User: My target is a response regulatory domain-containing protein, and my binder is a nanobody. What is the site like?

Target sequence: MIVDDHARFRAQAAELLRLERFSVVGTAETGAGGVELSRHLTPDLVLLDVALPDANGFDLVGAVHATGAAVVLTSSRSYHDYGTRVTDSGADGFISKAELTGEAIRSLLR

Starting nanobody: QVQLAESGGGLVQPGGSLRLSCSASGGNPRIHNSGWYRQAPGKQRELVASIITMPDVETNYADSVKGRFTISRDNVEKRVYLEMNNLKPEDTAVYYCNAKSFRNEYWGQGTQVTVSS

The two are predicted to dock like this:
């Protein structure tokens, strides 16, 4: 599942995940929409944007985890820019949008 | 912290069956790769069976156990099972549960399986 408010990124991420043999079960444009959809669809993995129109993605990790999903945070900024915030959120991983590739996804699973 | 606990080991006669269980505790670990390894005295630890759930569900078996052992996973109870049928003396080993959650890897303490007449 993909939670991001930018249609182009959602389309690119969905295509990339499908090439990596994932089934993209849904997308959401808001944090609240993403959490609600996760409860309905119970995905295995959520790509969660840090900067959402209604929420900070760091604050949503717990709610998405409660549905059983793993959370990989995405951002236009690098991991380095966030200090300890990625680790403190409890997210399972982080990939900057500039570095989102099949290798980056495979590396998180390995 | 994620902790793995094995159960179901023991002594069994050749041709018998055992079911190993592995449970994970320590919150919600989001495990996507689970497996059973075994180590006999004086031998290297070897993969017996694995199940991945991400991106798709796949199972893999060592050739020596194929057709006799079945790995399965209960997502609700977060348990992994190894059904062992038609056991042979060469299956005698300590069996270890293994789990991976992204870059984290976890091991259980091991459970002894002894196949002897």
């Amino acid at each position: 599942m993909i939670v991001d408010d930018h249609a182009r990124f959602r389309a690119q991420a969905a295509e990339l995940l499908r090439l990596e043999r994932f089934s993209v079960v849904g997308t959401a444009e808001t944090g609240a929409g993403g959490v609600e959809l996760s409860r309905h669809l119970t995905p295995d993995l959520v790509l969660l944007d840090v900067a959402l129109p209604d929420a900070n993605g760091f604050d949503l990790v717990g709610a998405v985890h409660a549905t059983g999903a793993a959370v990989v945070l995405t951002s236009s900024r690098s991991y380095h820019d966030y200090g300890t915030r990625v680790t403190d959120s409890g997210a399972d991983g982080f990939i900057s949008k500039a570095e989102l590739t099949g290798e980056a996804i495979r590396s998180l699973l390995r | 912290q994620v902790q793995l606990a094995e159960s179901g080991g023991g002594l069994v006669q050749p041709g018998g069956s055992l079911r190993l269980s592995c449970s994970a505790s320590g919150g919600n670990p989001r495990i996507h790769n689970s497996g059973w390894y075994r180590q006999a005295p004086g031998k290297q630890r070897e993969l017996v069976a694995s199940i991945i759930t991400m991106p798709d569900v796949e199972t893999n078996y060592a050739d020596s156990v194929k057709g006799r052992f079945t790995i399965s996973r209960d997502n609700v109870e977060k348990r992994v099972y190894l059904e062992m049928n038609n056991l042979k003396p060469e299956d005698t080993a300590v069996y270890y549960c293994n789990a991976k959650s992204f870059r984290n890897e976890y091991w259980g303490q091991g459970t002894q399986v002894t196949v002897s007449s």

Model: The site combines nonpolar target residues, including Phe22, Leu45, Ala70, Leu108 and Leu109, with His65 and the charged loop residues Arg21, Asp44 and Asp92. The nanobody meets it with all three binding loops, CDR1, CDR2 and CDR3. Numbering runs sequentially along each chain rather than by an antibody scheme. Every structure here is predicted, and every binding outcome is inferred from those models, without measurement.

User: What does D56L do in CDR2?

Model: The binder's Asp56 forms a salt bridge with the target's Arg21. With leucine there, computed binding goes up, making this the best design so far. Leu56 rests against Arg21 instead. An uncharged residue may suit this spot because a salt bridge does not always repay the cost of stripping water from an acid.

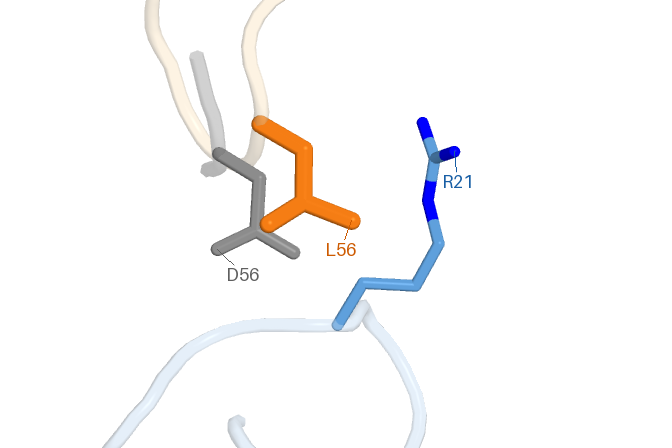
D56L beside the target's Arg21, with the old side chain gray, the new one orange and the target residue blue. Here and below, any dashes link polar atoms that lie close in one sampled model; the text goes by what most predictions agree on, which may be fewer bonds.

User: With that kept, what about F102I in CDR3?

Model: The binder's Phe102 touches the target's Leu45, Ala70, Asp92, Leu108 and Leu109. Predicted affinity rises, and the mutation is carried forward. Ile102 contacts just Asp92 and Leu108, and the binder's Arg30 stops packing against Asp92. Losing contacts does not explain a gain, though a compact nonpolar side chain may fit more easily than a ring.

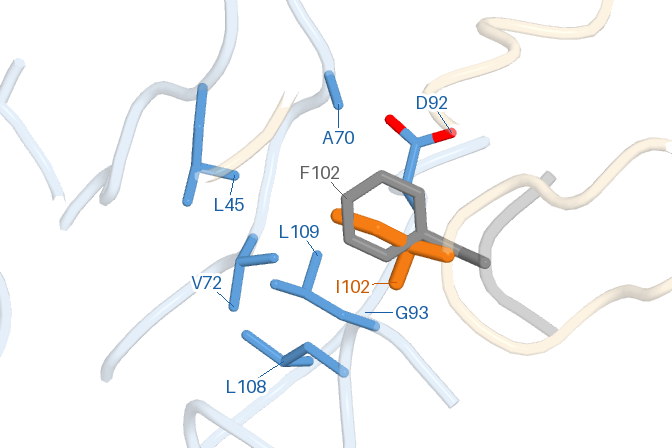
F102I among the target's Leu45, Ala70, Asp92, Leu108 and Leu109.

User: And P55A?

Model: Pro55 in CDR2 lies against the target's Arg21 and Phe22. The predicted effect is strongly negative, so proline stays. The variant has no reliable placement on the target. Proline probably supplies both a contact surface and stiffness that shapes the loop.

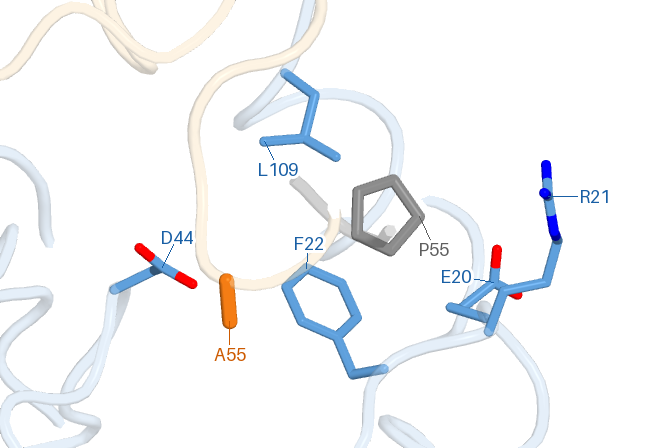
P55A laid onto the earlier design's pose, near the target's Arg21 and Phe22.

User: What happens next door with M54H?

Model: The binder's Met54 nestles among the target's Phe22, Asp44, Leu45 and Leu109. Computed binding goes down sharply. His54 only grazes Leu109, and the nanobody shifts: its Arg30 loses packing with the target's His65 and Ala70 and forms a salt bridge with Asp44. A polar ring seems a poor substitute for flexible methionine in this largely greasy patch.

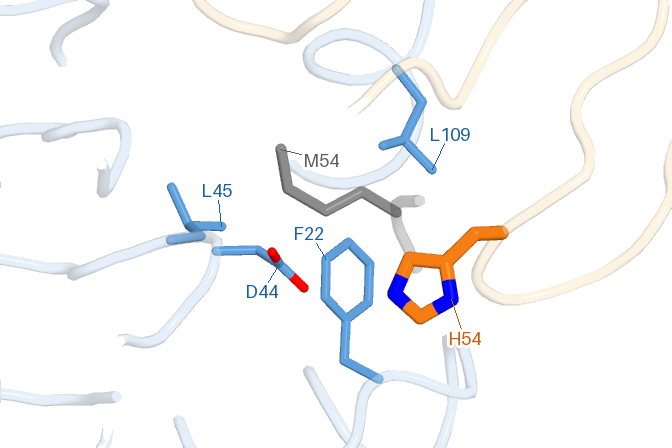
M54H with the target's Phe22, Asp44, Leu45 and Leu109.

User: How about M54V together with R103W?

Model: Met54 occupies that same patch, while Arg103 in CDR3 leans on the target's Asp92 and hydrogen-bonds to the backbone of Ala91 and Asp92. Predicted affinity falls steeply, and no dependable pose emerges. Valine may be too short or tryptophan too bulky, but this variant cannot separate the two.

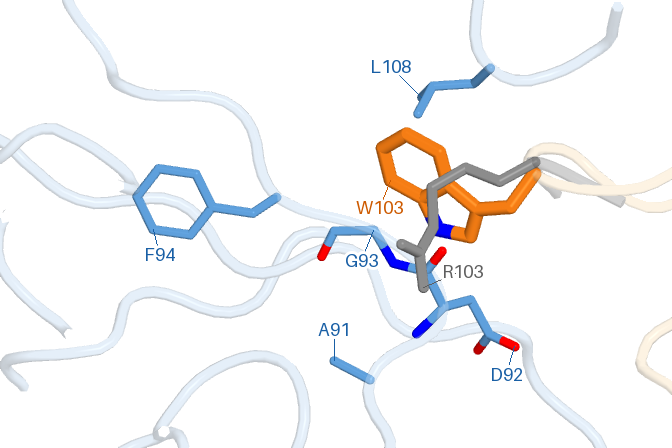
R103W laid onto the earlier design's pose, near the target's Ala91, Asp92 and Gly93.

User: What does S101R do?

Model: Ser101 in CDR3 hardly reaches the target's Leu108. The predicted effect is negative. Arg101 does contact the target's Ala70 and form a salt bridge with Asp92, but the binder's Arg30 loses Ala70 and its Met54 loses Leu45. The added arginine may crowd a spot that Arg30 already serves.

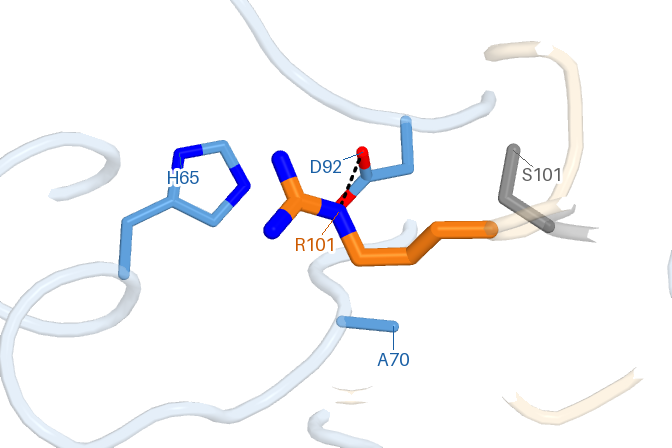
S101R with the target's His65, Ala70 and Asp92.

User: What if L56G is combined with I102F?

Model: The binder's Leu56 touches the target's Arg21, and its Ile102 touches Asp92 and Leu108. Computed binding goes down, so both stay. Gly56 scarcely meets Arg21, while Phe102 spreads onto Ala70 and Leu109 again. The earlier comparison favors isoleucine over phenylalanine, which could account for the drop, and glycine's share is unknown.

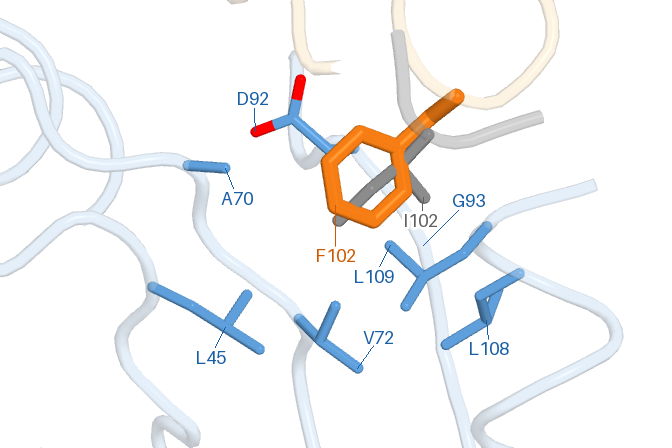
I102F among the target's Ala70, Asp92, Leu108 and Leu109.

User: And I102N alone?

Model: This replaces the binder's nonpolar contact with the target's Asp92 and Leu108. Predicted affinity falls a long way, and the nanobody cannot be placed with confidence. Asparagine is close to isoleucine in size, so its polar amide is the likely problem beside Leu108.

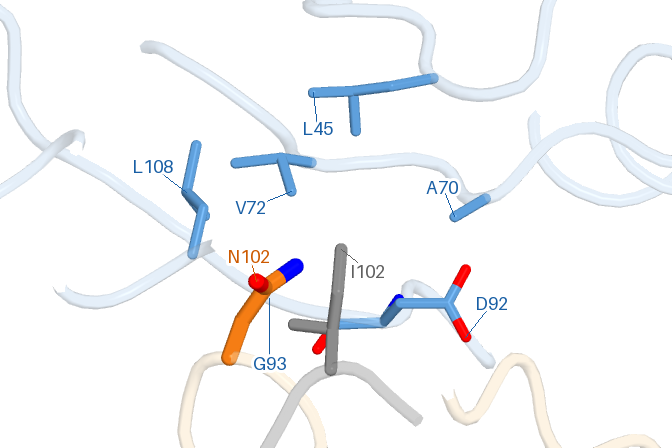
I102N laid onto the earlier design's pose, near the target's Val72, Asp92 and Leu108.

User: What about T53V?

Model: Thr53 in CDR2 just brushes the target's Asp44. Computed binding is about unchanged, and threonine is retained. Val53 sits against Asp44, and the binder's Pro55 and Ile102 pick up the target's Leu109 and Ala70, respectively, while its His32 and Arg30 lose them. These exchanges may cancel out.

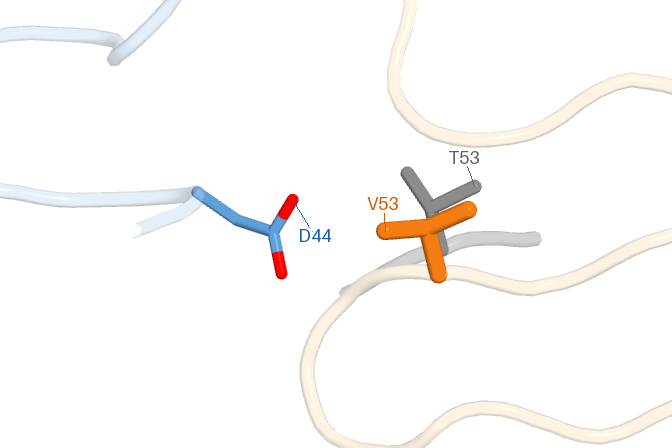
T53V beside the target's Asp44.

User: How does M54E fare?

Model: The binder's Met54 covers the target's Phe22, Asp44, Leu45 and Leu109. With glutamate, predicted affinity falls. Glu54 keeps only a faint contact with Leu109, and the pose moves, again pairing the binder's Arg30 with Asp44. A negative charge probably sits badly among nonpolar residues and next to another acid.

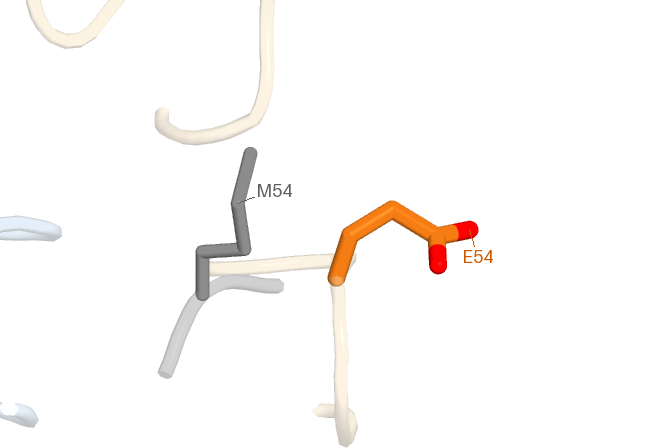
M54E with the old binder laid onto the new pose and no target residue close enough to draw.

User: What does R103K do?

Model: The binder's Arg103 hydrogen-bonds to the target's backbone at Ala91 and Asp92. The predicted effect is roughly neutral, so the best design so far stands. Lys103 merely skims Asp92, Gly93 and Leu108, suggesting that arginine's hydrogen bonds bring little net benefit.

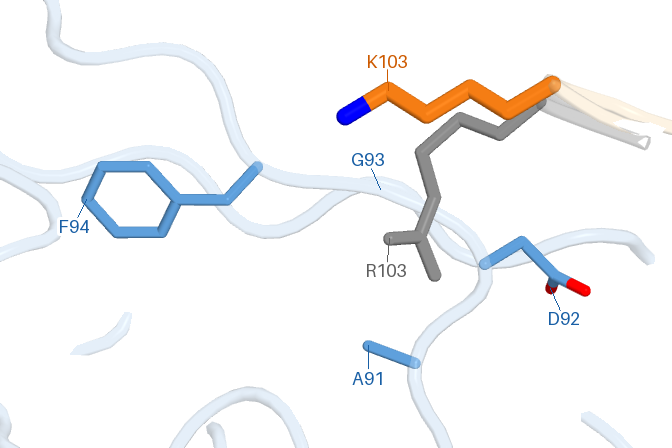
R103K near the target's Ala91, Asp92 and Gly93.

User: And I102E?

Model: The binder's Ile102 sits against the target's Asp92 and Leu108. Computed binding goes down heavily, leaving no trustworthy pose. Glutamate would put a charge next to both a leucine and an aspartate, which probably means poor hydration as well as repulsion.

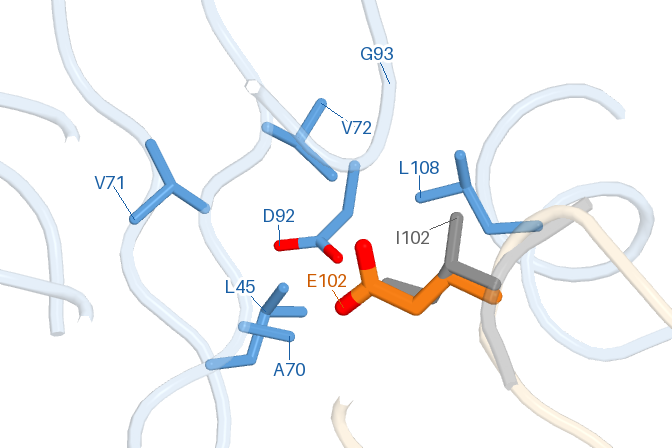
I102E laid onto the earlier design's pose, near the target's Val72, Asp92 and Leu108.

User: What about L56A?

Model: The binder's Leu56 rests on the target's Arg21. Predicted affinity holds about level, and leucine stays. Ala56 makes almost no contact with Arg21, so the gain from D56L may owe more to removing aspartate than to leucine's packing.

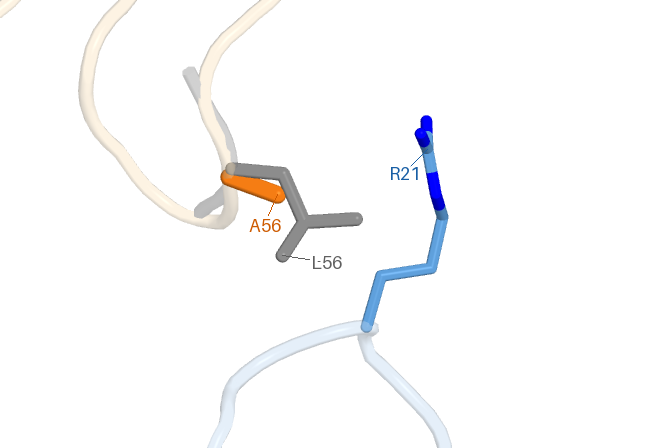
L56A beside the target's Arg21.

User: What happens with R30G plus K100N?

Model: Arg30 in CDR1 hydrogen-bonds to the target's His65, lies along Gly68, Ala69 and Ala70, and forms a salt bridge with Asp92. Lys100 in CDR3 only grazes the target's Leu109. The predicted effect is severely negative, with no credible bound arrangement. Losing arginine's broad contact is the likelier cause, though neither mutation is isolated.

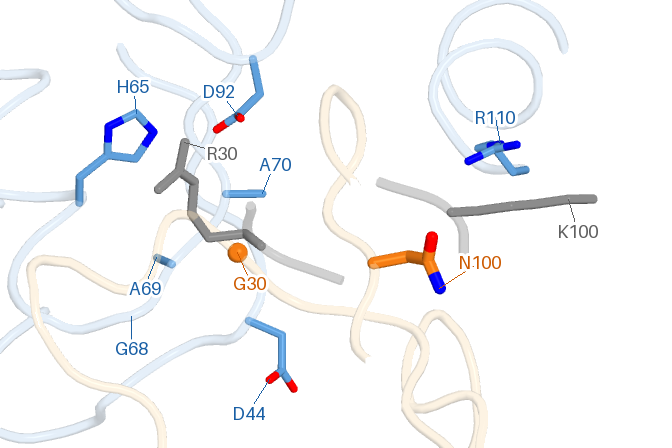
R30G and K100N with the target's His65, Ala70, Asp92 and Arg110.

User: How about I102T?

Model: Threonine takes the place of the binder's isoleucine beside the target's Asp92 and Leu108. Predicted affinity falls sharply, and the pose becomes uncertain. Threonine branches as isoleucine does but is smaller and carries a hydroxyl, so branching appears insufficient without nonpolar bulk.

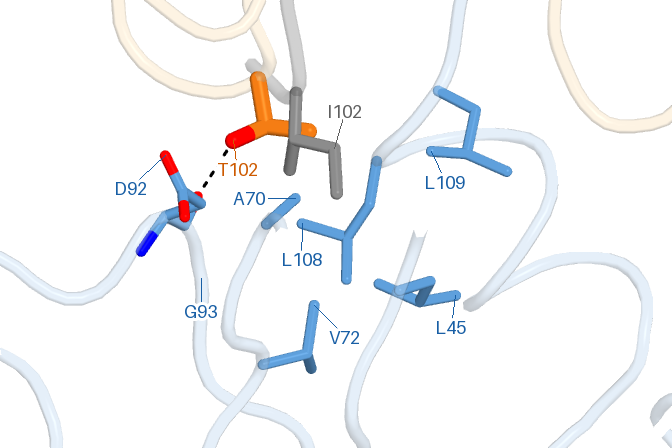
I102T among the target's Val72, Asp92, Leu108 and Leu109.

User: What do N28I and R103N do together?

Model: Asn28 in CDR1, which initially hydrogen-bonds to the backbone of the target's His65, has no stable contact in the best design so far. The binder's Arg103 bonds to the target's backbone at Ala91 and Asp92. Computed binding goes up, and both mutations are carried forward. Ile28 has no lasting contact either, Asn103 hydrogen-bonds to Asp92's backbone, and the binder's Arg30 regains its packing against Asp92. A shorter residue at 103 may leave Arg30 more room, but this variant alone cannot assign the credit.

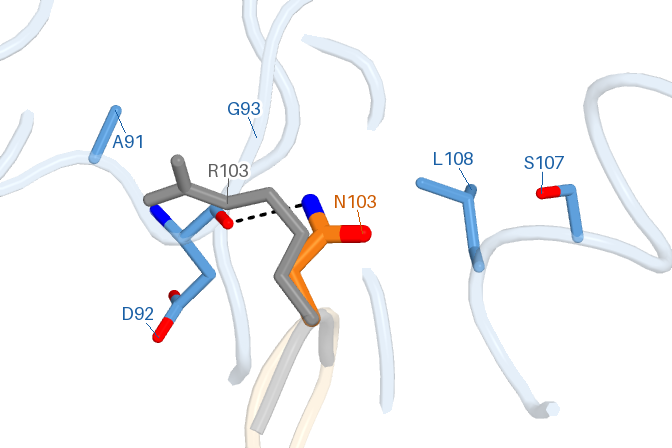
R103N near the target's Ala91, Asp92 and Gly93.

User: From that design, what does T53P do?

Model: The binder's Thr53 has only a marginal contact with the target's Asp44. The predicted effect is large and negative, and no convincing pose remains. So light a contact does not explain this. Proline restricts the backbone and may distort the loop carrying Met54 and Pro55.

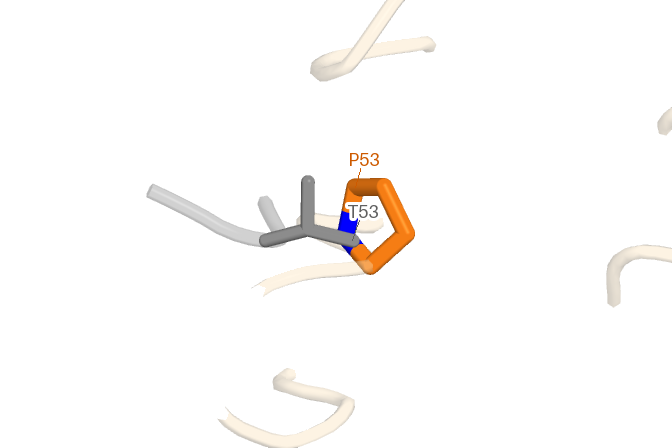
T53P laid onto the earlier design's pose, with no target residue close enough to draw.

User: And N103R, keeping the binder's Ile28?

Model: The binder's Asn103 hydrogen-bonds to the backbone of the target's Asp92. Predicted affinity falls, so asparagine stays. The restored arginine only brushes Asp92, Gly93 and Leu108. This isolates position 103 and favors asparagine in this background, perhaps because a short side chain gives up less freedom to form its bond. Whether Ile28 helps remains unclear.

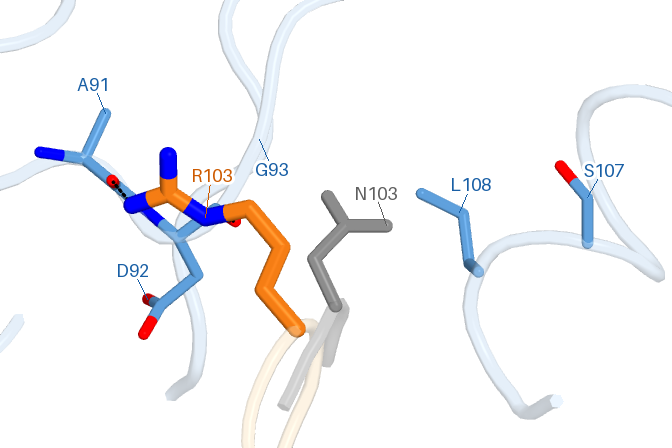
N103R near the target's Asp92, Gly93 and Leu108.

User: What about R30F with K100A?

Model: The binder's Arg30 spans the target's His65, Gly68, Ala69, Ala70 and Asp92, while its Lys100 now just reaches Arg110. Computed binding goes down drastically, without a reliable pose. Phenylalanine offers bulk but neither arginine's hydrogen bond nor its salt bridge. That is a plausible cause, although K100A may contribute.

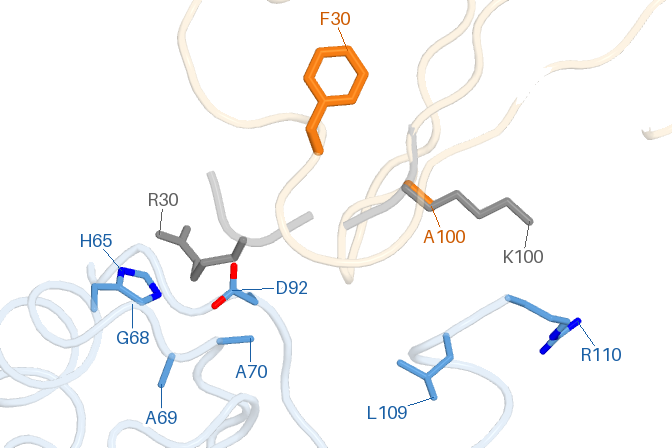
R30F and K100A laid onto the earlier design's pose, near the target's His65, Asp92 and Arg110.

User: Which design is best overall?

Model: It is the one carrying N28I, D56L, F102I and R103N. Its predicted affinity is far above that of the starting nanobody, and its modelled interface is moderately confident.

Final sequence: QVQLAESGGGLVQPGGSLRLSCSASGGIPRIHNSGWYRQAPGKQRELVASIITMPLVETNYADSVKGRFTISRDNVEKRVYLEMNNLKPEDTAVYYCNAKSINNEYWGQGTQVTVSS

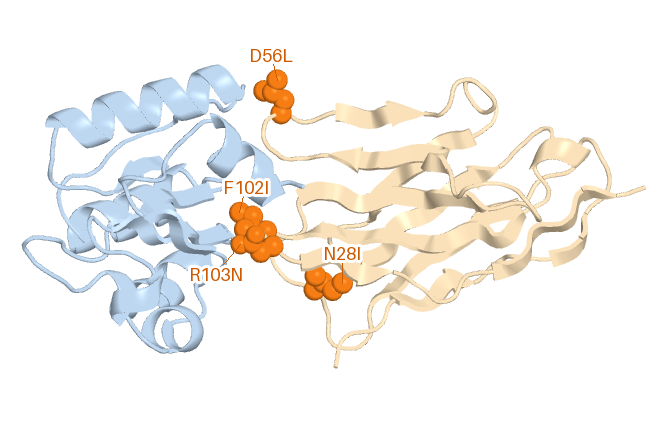
The whole final complex, with the target pale blue, the binder pale orange and the side chains that differ from the start as orange spheres.

User: So what does this target want from a binder?

Model: The predictions favor two nonpolar anchors. In CDR2, flexible Met54 covers the target's Phe22, Leu45 and Leu109, with rigid Pro55 alongside on Arg21 and Phe22. In CDR3, Ile102 meets the target's Val72, Asp92 and Leu108 in the final model, and this compact hydrophobic side chain is preferred to phenylalanine.

Around those anchors, the models favor a short hydrogen-bonding asparagine at binder position 103, facing the backbone of the target's Asp92, and leucine or alanine over aspartate at binder position 56. The binder's Arg30, which links the target's His65 and Asp92, looks worth keeping, although it is only ever replaced together with Lys100.

The predictions argue against polar or charged residues at binder positions 54 and 102, alanine at 55, proline at 53 and an extra arginine at 101. On this surface, an added salt bridge or a wider spread of contacts does not by itself raise computed binding.